# A nanobody on a STAS domain: reading the interface side chain by side chain

Our target is a STAS domain-containing protein from Hymenobacter, and the sequence shown may be one domain of it. The binder is a nanobody, a single antibody domain that reaches its target mainly through three loops, CDR1, CDR2 and CDR3. Residues are numbered sequentially along each chain.

Target sequence: MEVYREILPNSYLLILADDDAPTAEAQLSSALRLASRSGKPSIWVDCSHLHHLPLSSLRVLLRYYRRLRARQVPLVLCHLGDAAHQLLAKLPTASCPPVVPSLLDAERYCQYRHPLAAHHRVAS

Starting binder sequence: QVQLVESGGGVVQAGGSLRLSCAASGSTSNIKIWAWYRQAPGNVRRLVAAIYGRKGFTNYEDSVRGRFTISRDNAENTVSLQMNSLKPEDTAIYYCNVKERVGSDGELESSWGQGTQVTVSS

Predicted complex (target, then binder):
Amino acid sequence: MEVYREILPNSYLLILADDDAPTAEAQLSSALRLASRSGKPSIWVDCSHLHHLPLSSLRVLLRYYRRLRARQVPLVLCHLGDAAHQLLAKLPTASCPPVVPSLLDAERYCQYRHPLAAHHRVAS
Amino acid sequence: QVQLVESGGGVVQAGGSLRLSCAASGSTSNIKIWAWYRQAPGNVRRLVAAIYGRKGFTNYEDSVRGRFTISRDNAENTVSLQMNSLKPEDTAIYYCNVKERVGSDGELESSWGQGTQVTVSS
């Protein structure tokens, strides 16, 4: 698994992608640390390029979700595979990050739940 | 920096086919993800297809799966989108996109083409 990032106008986008080389949990932790310090109003995790999200990576995402929620910064999971979605369904609702089908849905979610994060979209 | 030029757009009847092509020039060694996006009038730009990784993993928007095929030619630094069984809903401006590594920690930057119009008449 490779972790890429893209700086968007209203979000910090992490792109998780399958690769031939194994990727350590530390790469995801480092990317989330940078995202959490970026000052962006939201963080989106795009899983559309993954076949499987490792359980260790899911645990890292949940850890950062708790930290970011305490600071009122949304962490949204996009294009989550069925296996990972079923694992999240076993968690208490307060412990589960929002899961949406697309990056457009991530934008809509952040716009409606966090008006400060979405105010530039409404103004233009 | 990478510069992108799209070609192959046009007007076609429903059920027809088009092949889009995108040529990359400049420093292309750091390109990690090749993609096609489209933007219909009044809508946001959306991912259509992407190709990435050394083995050429692919991903498609659900509405185009089985009809569109993304491919790349690393020797020519091109990405192509074969669009079959075109529908009026496929009418949009199609944009070539590449995501290039620009930092040490997996940071990507996007470069965009100017866009090519695809119009599917009913």

How does the starting design sit? In CDR1, binder Lys32 rests against target Tyr4. In CDR2, binder Tyr52 lies on target Ala17 and His49 and hydrogen-bonds to the His49 backbone, Lys55 forms a salt bridge with target Asp20, Phe57 packs against Asp18, and Asn59 hydrogen-bonds to the Ser48 backbone. In CDR3, binder Lys99 pairs with target Glu6, Gly106 and Leu108 join backbone to backbone with Arg5, Leu108 also covers Tyr4, and Ser110 hydrogen-bonds to Glu6. From the framework, Val44 touches target Leu104.

Structures and directions of change alike come from computation; no measurement has confirmed them. Each candidate is compared with the incumbent, the best design so far.

## CDR1, facing Tyr4, Ala17 and His49

Q: Should I prioritize p.Ile33Phe when choosing which binders to make?

A: Yes, prioritize it; binding is predicted to rise, and Phe33 is carried forward. Binder Ile33 only grazes target Ile15, whereas Phe33 packs against target Tyr4, Ala17 and His49. The likely reason is size: the larger aromatic ring covers more of this patch.

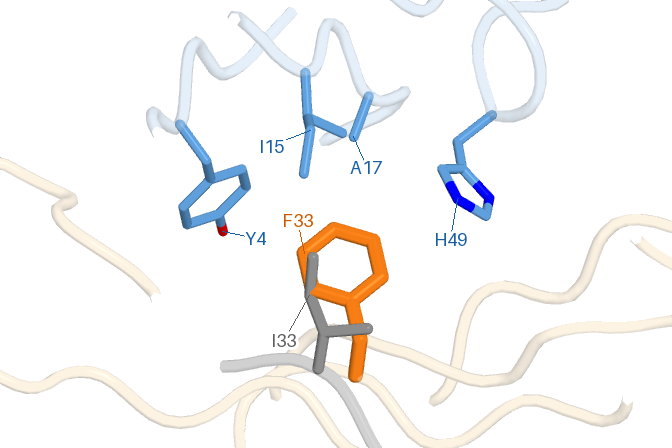
Close-up of p.Ile33Phe, with the old side chain in gray, the new one in orange and target residues Tyr4, Ile15, Ala17 and His49 in blue. Here and below, any dashes link polar atoms that lie close in one sampled model; the text follows the consensus of the predictions, so the two can differ.

Q: With respect to the target, would you kindly let me know whether the p.Phe33Tyr variant is predicted to be an improvement on the incumbent?

A: No, a predicted step backward, so Phe33 stays. Tyr33 still packs on target Tyr4 and gains a hydrogen bond to the Arg5 backbone, but its contacts with Ala17 and His49 disappear, and the whole binder settles differently. Perhaps the added hydroxyl, being polar, suits the old nonpolar contacts less well.

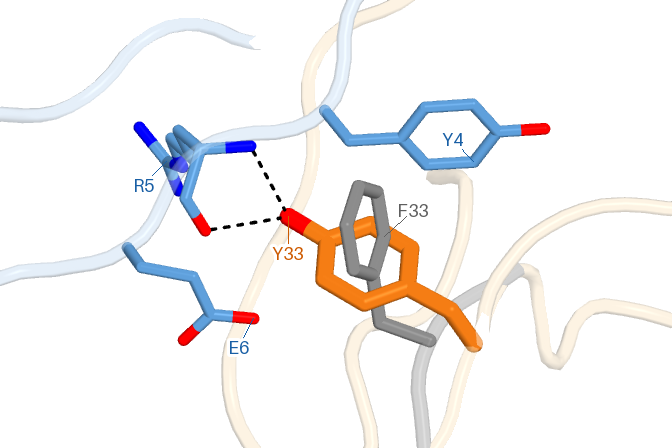
Close-up of p.Phe33Tyr, with the old binder laid onto the new pose and target residues Tyr4, Arg5 and Glu6 drawn.

Q: Predict the direction in which p.Phe33Leu, p.Asn59Gly and p.Arg101Ile, made together, shift affinity for the target.

A: Downward; affinity likely drops, and by a large margin. The incumbent stands. It has Phe33 on target Tyr4, Ala17 and His49, Asn59 bonded to the Ser48 backbone, and Arg101 just brushing Tyr4. The candidate's placement is too uncertain to read new contacts from. One plausible contributor is Gly59, which has no side chain to replace asparagine's hydrogen bond, but the three replacements can't be separated.

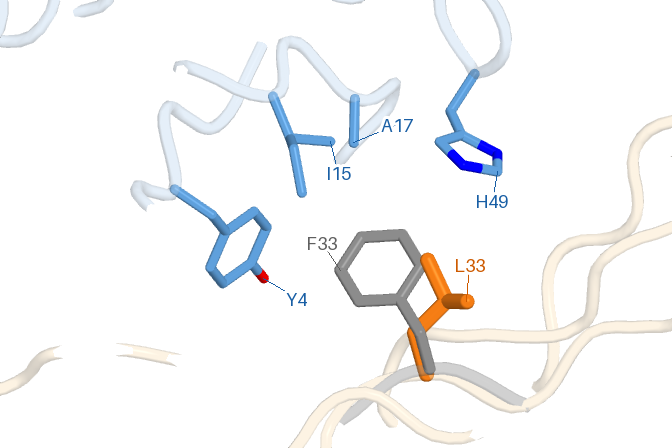
Close-up of p.Phe33Leu, with the variant laid onto the earlier design's pose and target residues Tyr4, Ile15, Ala17 and His49 drawn.

## CDR2, along Asp18 to His51

Q: If the binder carried p.Phe33Ile, p.Tyr52Asn and p.Lys55Arg, would its binding to the target get stronger?

A: Yes, it is predicted to get stronger, and all three replacements are carried forward, which returns position 33 to its starting isoleucine. Ile33 keeps only the His49 contact. Asn52 gives up tyrosine's packing on Ala17, Asp18 and His49, and its hydrogen bond moves from the His49 backbone to that of Asp18. Arg55 keeps the salt bridge with target Asp20 and packs on it too. Nearby, the Thr58 backbone now bonds to His51, and Asn59 switches from the Ser48 backbone to that of His49. Arginine's positive charge suits Asp20, but the gain belongs to the trio, not to any one member.

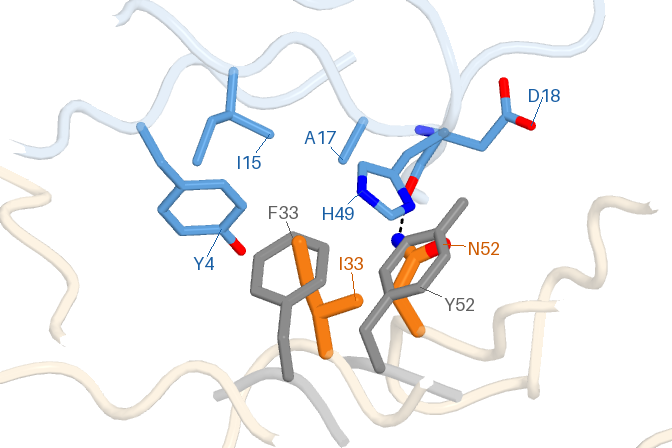
Close-up of p.Tyr52Asn and p.Phe33Ile, with target residues Tyr4, Ile15, Ala17, Asp18 and His49 drawn.

Q: Could you please describe how the p.Asn59Leu variant fares against the target compared with the incumbent?

A: It is predicted to fare worse, so Asn59 remains. Leu59 packs on target His49 and His51 but loses asparagine's hydrogen bond to the His49 backbone. Neighbors shift as well: Asn52 leaves the Asp18 backbone for His49, and Thr58 loses its bond to His51. The probable reason is polarity, since leucine's side chain can't hydrogen-bond.

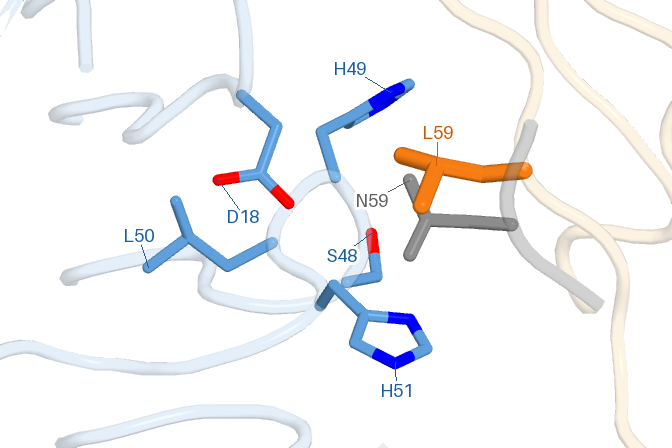
Close-up of p.Asn59Leu, with target residues Asp18, Ser48, His49, Leu50 and His51 drawn.

## CDR3, beside Arg5 and Glu6

Q: Is binding impaired by p.Arg55Met, p.Leu108Pro and p.Glu109Phe in combination?

A: Yes, badly impaired, according to the prediction; none is kept. In the incumbent, Arg55 pairs with target Asp20, Leu108 covers Tyr4 and bonds backbone to backbone with Arg5, and Glu109 lightly touches Glu6. No reliable pose emerges for the candidate. Uncharged Met55 can't form the salt bridge with Asp20, which may account for part of the loss.

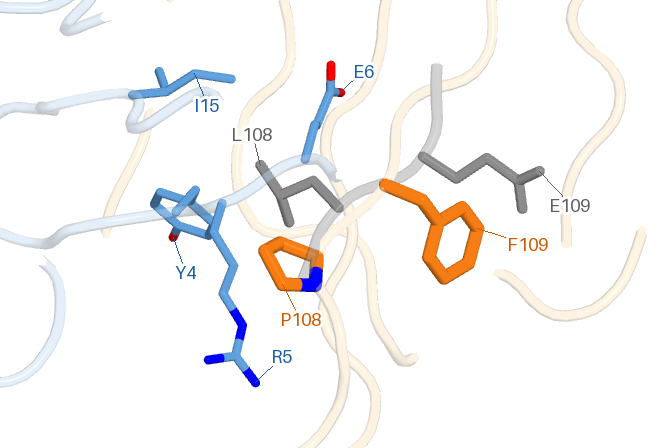
Close-up of p.Leu108Pro and p.Glu109Phe, with target residues Tyr4, Arg5, Glu6 and Ile15 drawn.

Q: Should I prioritize the candidate with p.Asn52Ser, p.Gly106Ile and p.Glu107Tyr when choosing which binders to make?

A: No, deprioritize it; binding is predicted to fall sharply, and the incumbent is unchanged. Yet look at the contacts. Ser52 keeps the hydrogen bond to the Asp18 backbone. Ile106 keeps its backbone pairing with target Arg5 and packs on it. Tyr107 loses glutamate's salt bridge with Arg5 but touches Arg5 and Ile7 and hydrogen-bonds to Tyr12. These contacts don't explain so large a drop.

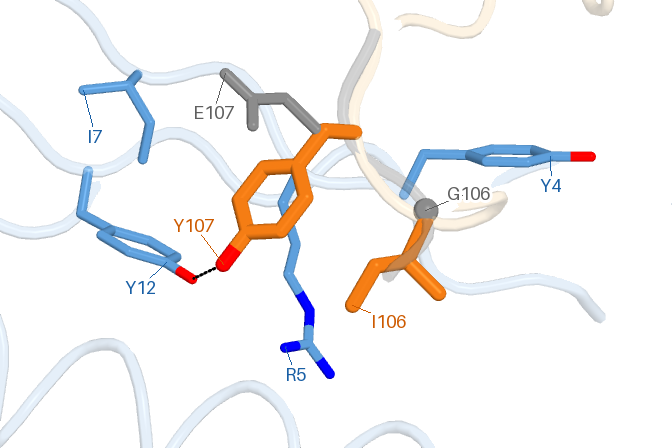
Close-up of p.Glu107Tyr and p.Gly106Ile, with target residues Tyr4, Arg5, Ile7 and Tyr12 drawn.

## CDR2 and CDR3 side by side

Q: With respect to the target, would you kindly let me know whether the p.Asn52Arg variant is predicted to be an improvement on the incumbent?

A: No, a predicted step backward; Asn52 stays. Arg52 keeps the hydrogen bond to the Asp18 backbone and adds packing on Ala17 and Asp18. Meanwhile Arg55 stops packing on Asp20, Phe57 leaves Asp18, and Thr58 loses its backbone bond to His51. The larger side chain may be crowding its neighbors.

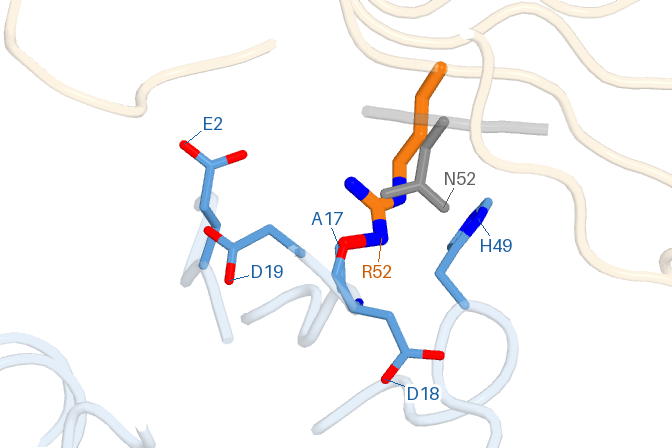
Close-up of p.Asn52Arg, with target residues Glu2, Ala17, Asp18, Asp19 and His49 drawn.

Q: Predict the direction in which p.Phe57Ile, p.Glu107Gln and p.Leu108Gln, taken together, shift affinity for the target.

A: Downward; affinity likely drops a long way, and the incumbent holds. There, Phe57 packs across target Asp18, Asp19 and Asp20, Glu107 pairs with Arg5, and Leu108 covers Tyr4. The candidate's own contacts can't be modelled with confidence. Polar Gln108 is probably a poorer partner for Tyr4 than leucine, though the blame is shared among three changes.

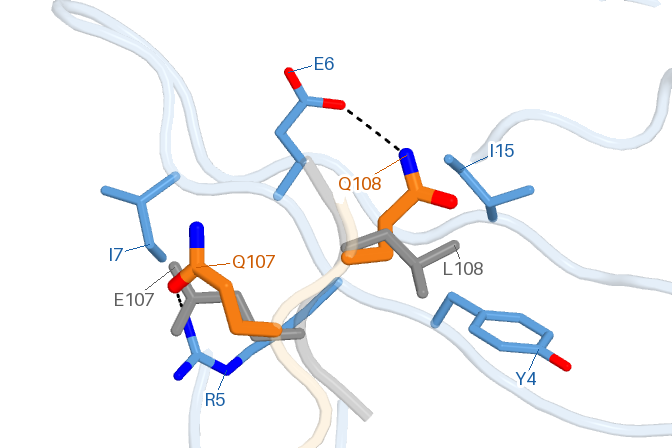
Close-up of p.Leu108Gln and p.Glu107Gln, with target residues Tyr4, Arg5, Glu6, Ile7 and Ile15 drawn.

Q: If the binder carried p.Phe57Asn, p.Leu108Trp and p.Ser110Gly, would its binding to the target get stronger?

A: No, it is predicted to weaken greatly instead, and nothing is carried forward. The incumbent's Phe57 lies along Asp18 to Asp20, Leu108 sits on Tyr4, and Ser110 hydrogen-bonds to Glu6. The new arrangement is unclear. Gly110 has no side chain with which to bond Glu6, a likely but unisolated cost.

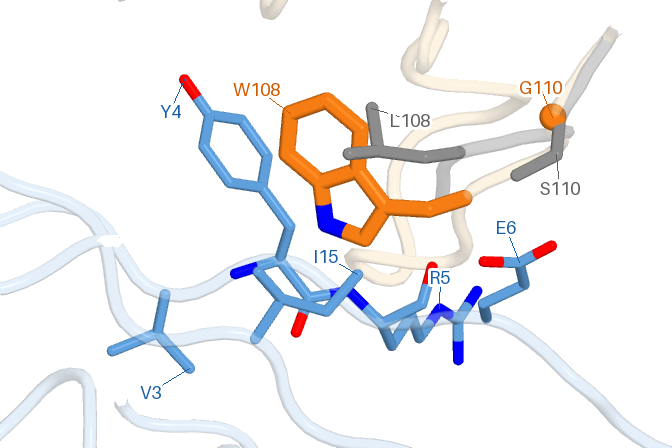
Close-up of p.Leu108Trp and p.Ser110Gly, with the variant laid onto the earlier design's pose and target residues Val3, Tyr4, Arg5, Glu6 and Ile15 drawn.

Q: Could you please describe how the variant with p.Asn52Arg, p.Phe57Tyr and p.Thr58Val fares against the target compared with the incumbent?

A: It is predicted to fare much worse, so the incumbent remains. Arg52 again reaches Ala17 and Asp18. Tyr57 packs only on Asp19, though it hydrogen-bonds to Asp20. Val58 loses the backbone bond to His51, and Lys32 comes away from Tyr4. Arg52 alone is already predicted to weaken binding; how the other two share the extra loss is unknown.

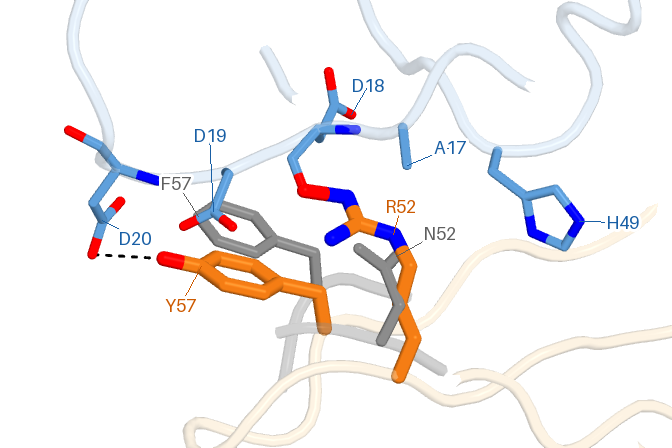
Close-up of p.Phe57Tyr and p.Asn52Arg, with target residues Ala17, Asp18, Asp19, Asp20 and His49 drawn.

## All three loops at once

Q: Is binding impaired by p.Ile33Pro, p.Thr58Asn and p.Asp105Arg together?

A: Yes, strongly impaired, by prediction; all three are dropped. In the incumbent, Ile33 packs on target His49, the Thr58 backbone bonds to His51, and binder Asp105 lies just within reach of Arg5. The candidate has no dependable pose. Arg105 would put positive charge near positive target Arg5, which may contribute.

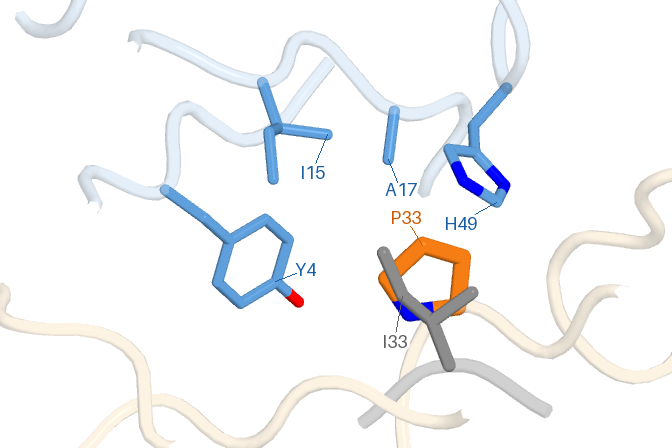
Close-up of p.Ile33Pro, with target residues Tyr4, Ile15, Ala17 and His49 drawn.

Q: Should I prioritize the candidate with p.Ile33Pro, p.Asn52Tyr and p.Ser110Arg when choosing which binders to make?

A: No, deprioritize it; predicted binding falls steeply, and the incumbent stays. The binder moves to a different pose. Pro33 packs on Tyr4 instead of His49, while Tyr52 packs on Tyr4, Glu6 and Ile15 and hydrogen-bonds to Glu6. Arg110 replaces serine's bond to Glu6 with packing on Ile7, and sits close to target Arg5. That meeting of like charges is a plausible penalty.

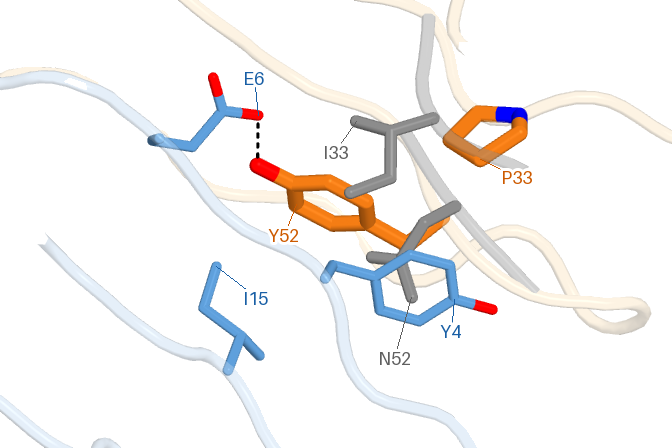
Close-up of p.Asn52Tyr and p.Ile33Pro, with the old binder laid onto the new pose and target residues Tyr4, Glu6 and Ile15 drawn.

Q: With respect to the target, would you kindly let me know whether the variant with p.Asn52Arg, p.Arg54Ser and p.Ser110Glu is predicted to be an improvement on the incumbent?

A: No, a large predicted step backward, with nothing kept. Asn52 and Ser110 hydrogen-bond to the Asp18 backbone and to Glu6 in the incumbent, while Arg54 has no lasting contact. The candidate's pose is not trustworthy. Glu110 would bring a second negative charge toward target Glu6, a likely strain on top of Arg52.

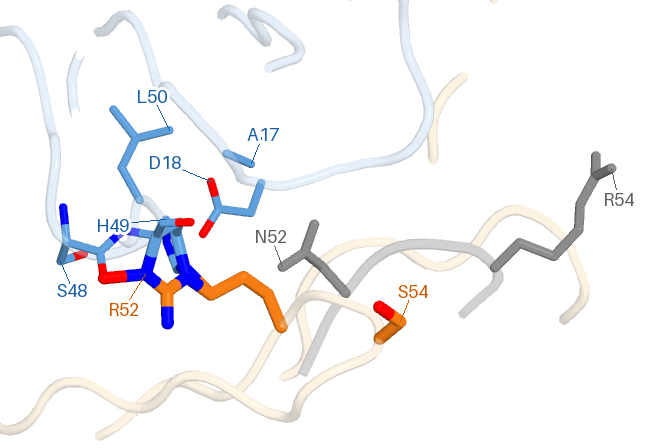
Close-up of p.Asn52Arg and p.Arg54Ser, with target residues Ala17, Asp18, Ser48, His49 and Leu50 drawn.

Q: Predict the direction in which p.Asn52Arg, p.Glu107Gln and p.Leu108Met, as a set, shift affinity for the target.

A: Downward; affinity likely drops substantially, and the incumbent is retained. Met108 preserves leucine's contacts with Tyr4 and Arg5. Gln107 loses the salt bridge and most of its touch on Arg5. With Arg52 present, Arg55 and Phe57 again lose packing on Asp20 and Asp18. Arg52 probably explains part of the fall, but the rest can't be assigned.

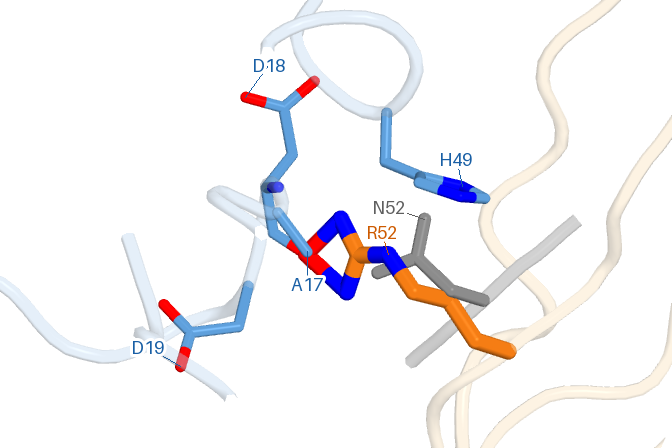
Close-up of p.Asn52Arg, with target residues Ala17, Asp18, Asp19 and His49 drawn.

Q: If the binder carried p.Asn59Asp, p.Leu108Phe and p.Ser110Leu, would its binding to the target get stronger?

A: No, it is predicted to become much weaker, so the incumbent survives. Asn59 bonds to the His49 backbone there, Leu108 covers Tyr4, and Ser110 bonds to Glu6. What replaces these contacts is not resolved. Nonpolar Leu110 can't hydrogen-bond to Glu6 through its side chain, one probable loss among three changes.

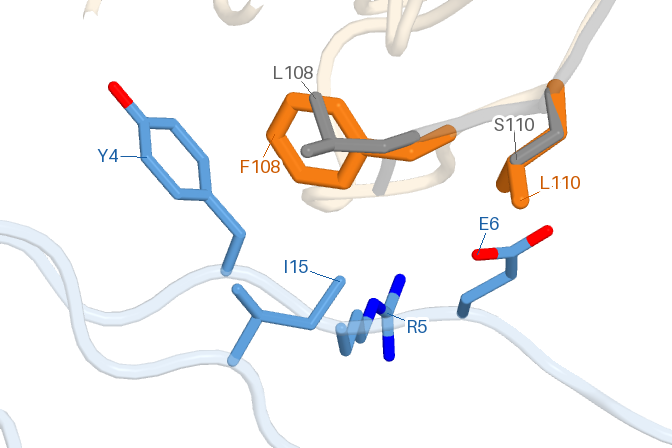
Close-up of p.Leu108Phe and p.Ser110Leu, with the variant laid onto the earlier design's pose and target residues Tyr4, Arg5, Glu6 and Ile15 drawn.

## The outer residues of CDR3

Q: Could you please describe how the variant with p.Arg101Ser, p.Asp105Glu and p.Glu109Arg fares against the target compared with the incumbent?

A: It is predicted to fare better, and all three replacements are carried forward. Position 101 has no steady contact before or after. The Glu105 backbone now hydrogen-bonds to target Arg5, and Asn59 gains a bond to Asp18, while Glu107 loses its salt bridge with Arg5. Arg109 still only skims Glu6, but positive charge suits that neighbor better than glutamate's negative charge. The credit can't be divided.

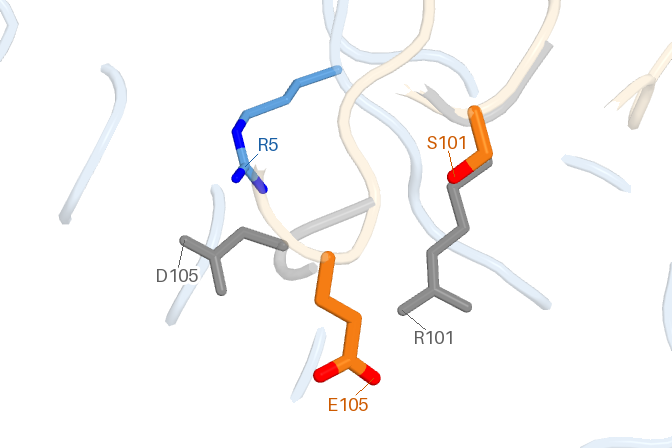
Close-up of p.Asp105Glu and p.Arg101Ser, with target residue Arg5 drawn.

## The final design and what this target wants

The last incumbent is the overall best, predicted to bind far better than the start, with moderate confidence in its interface. It differs from the start by p.Tyr52Asn, p.Lys55Arg, p.Arg101Ser, p.Asp105Glu and p.Glu109Arg.

Final binder sequence: QVQLVESGGGVVQAGGSLRLSCAASGSTSNIKIWAWYRQAPGNVRRLVAAINGRRGFTNYEDSVRGRFTISRDNAENTVSLQMNSLKPEDTAIYYCNVKESVGSEGELRSSWGQGTQVTVSS

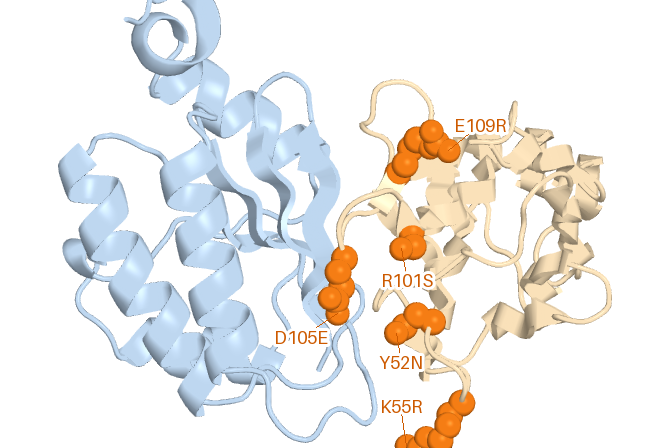
The whole final complex, with the target in pale blue, the binder in pale orange and the side chains that differ from the start shown as orange spheres.

What do the predictions favor? In CDR2, they favor small, polar Asn52 bonded to the Asp18 backbone. Arginine there is the clearest thing to avoid, because it weakens predicted binding on its own. They favor Asn59 over leucine, again from a single replacement; glycine and aspartate appear only in losing groups. A positive side chain at 55 suits target Asp20, and aromatic Phe57 suits the Asp18 to Asp20 stretch, though its substitutes were never tested alone.

In CDR3, keep Leu108 on Tyr4 and Ser110 on Glu6. Every replacement at either position belongs to a losing group, so this advice is cautious. At 110, avoid a negative charge near Glu6 or a positive one near Arg5. The Glu107 salt bridge looks dispensable, since the final design improves without it. Glu105 and Arg109 are favored only as part of their trio, and Ser101 offers no contact to learn from.

In CDR1, position 33 depends on its surroundings. Phenylalanine beats isoleucine in the starting design and tyrosine in the next comparison, yet the final design carries isoleucine. A nonpolar side chain is the reasonable choice, and proline, seen only in losing groups, is best avoided.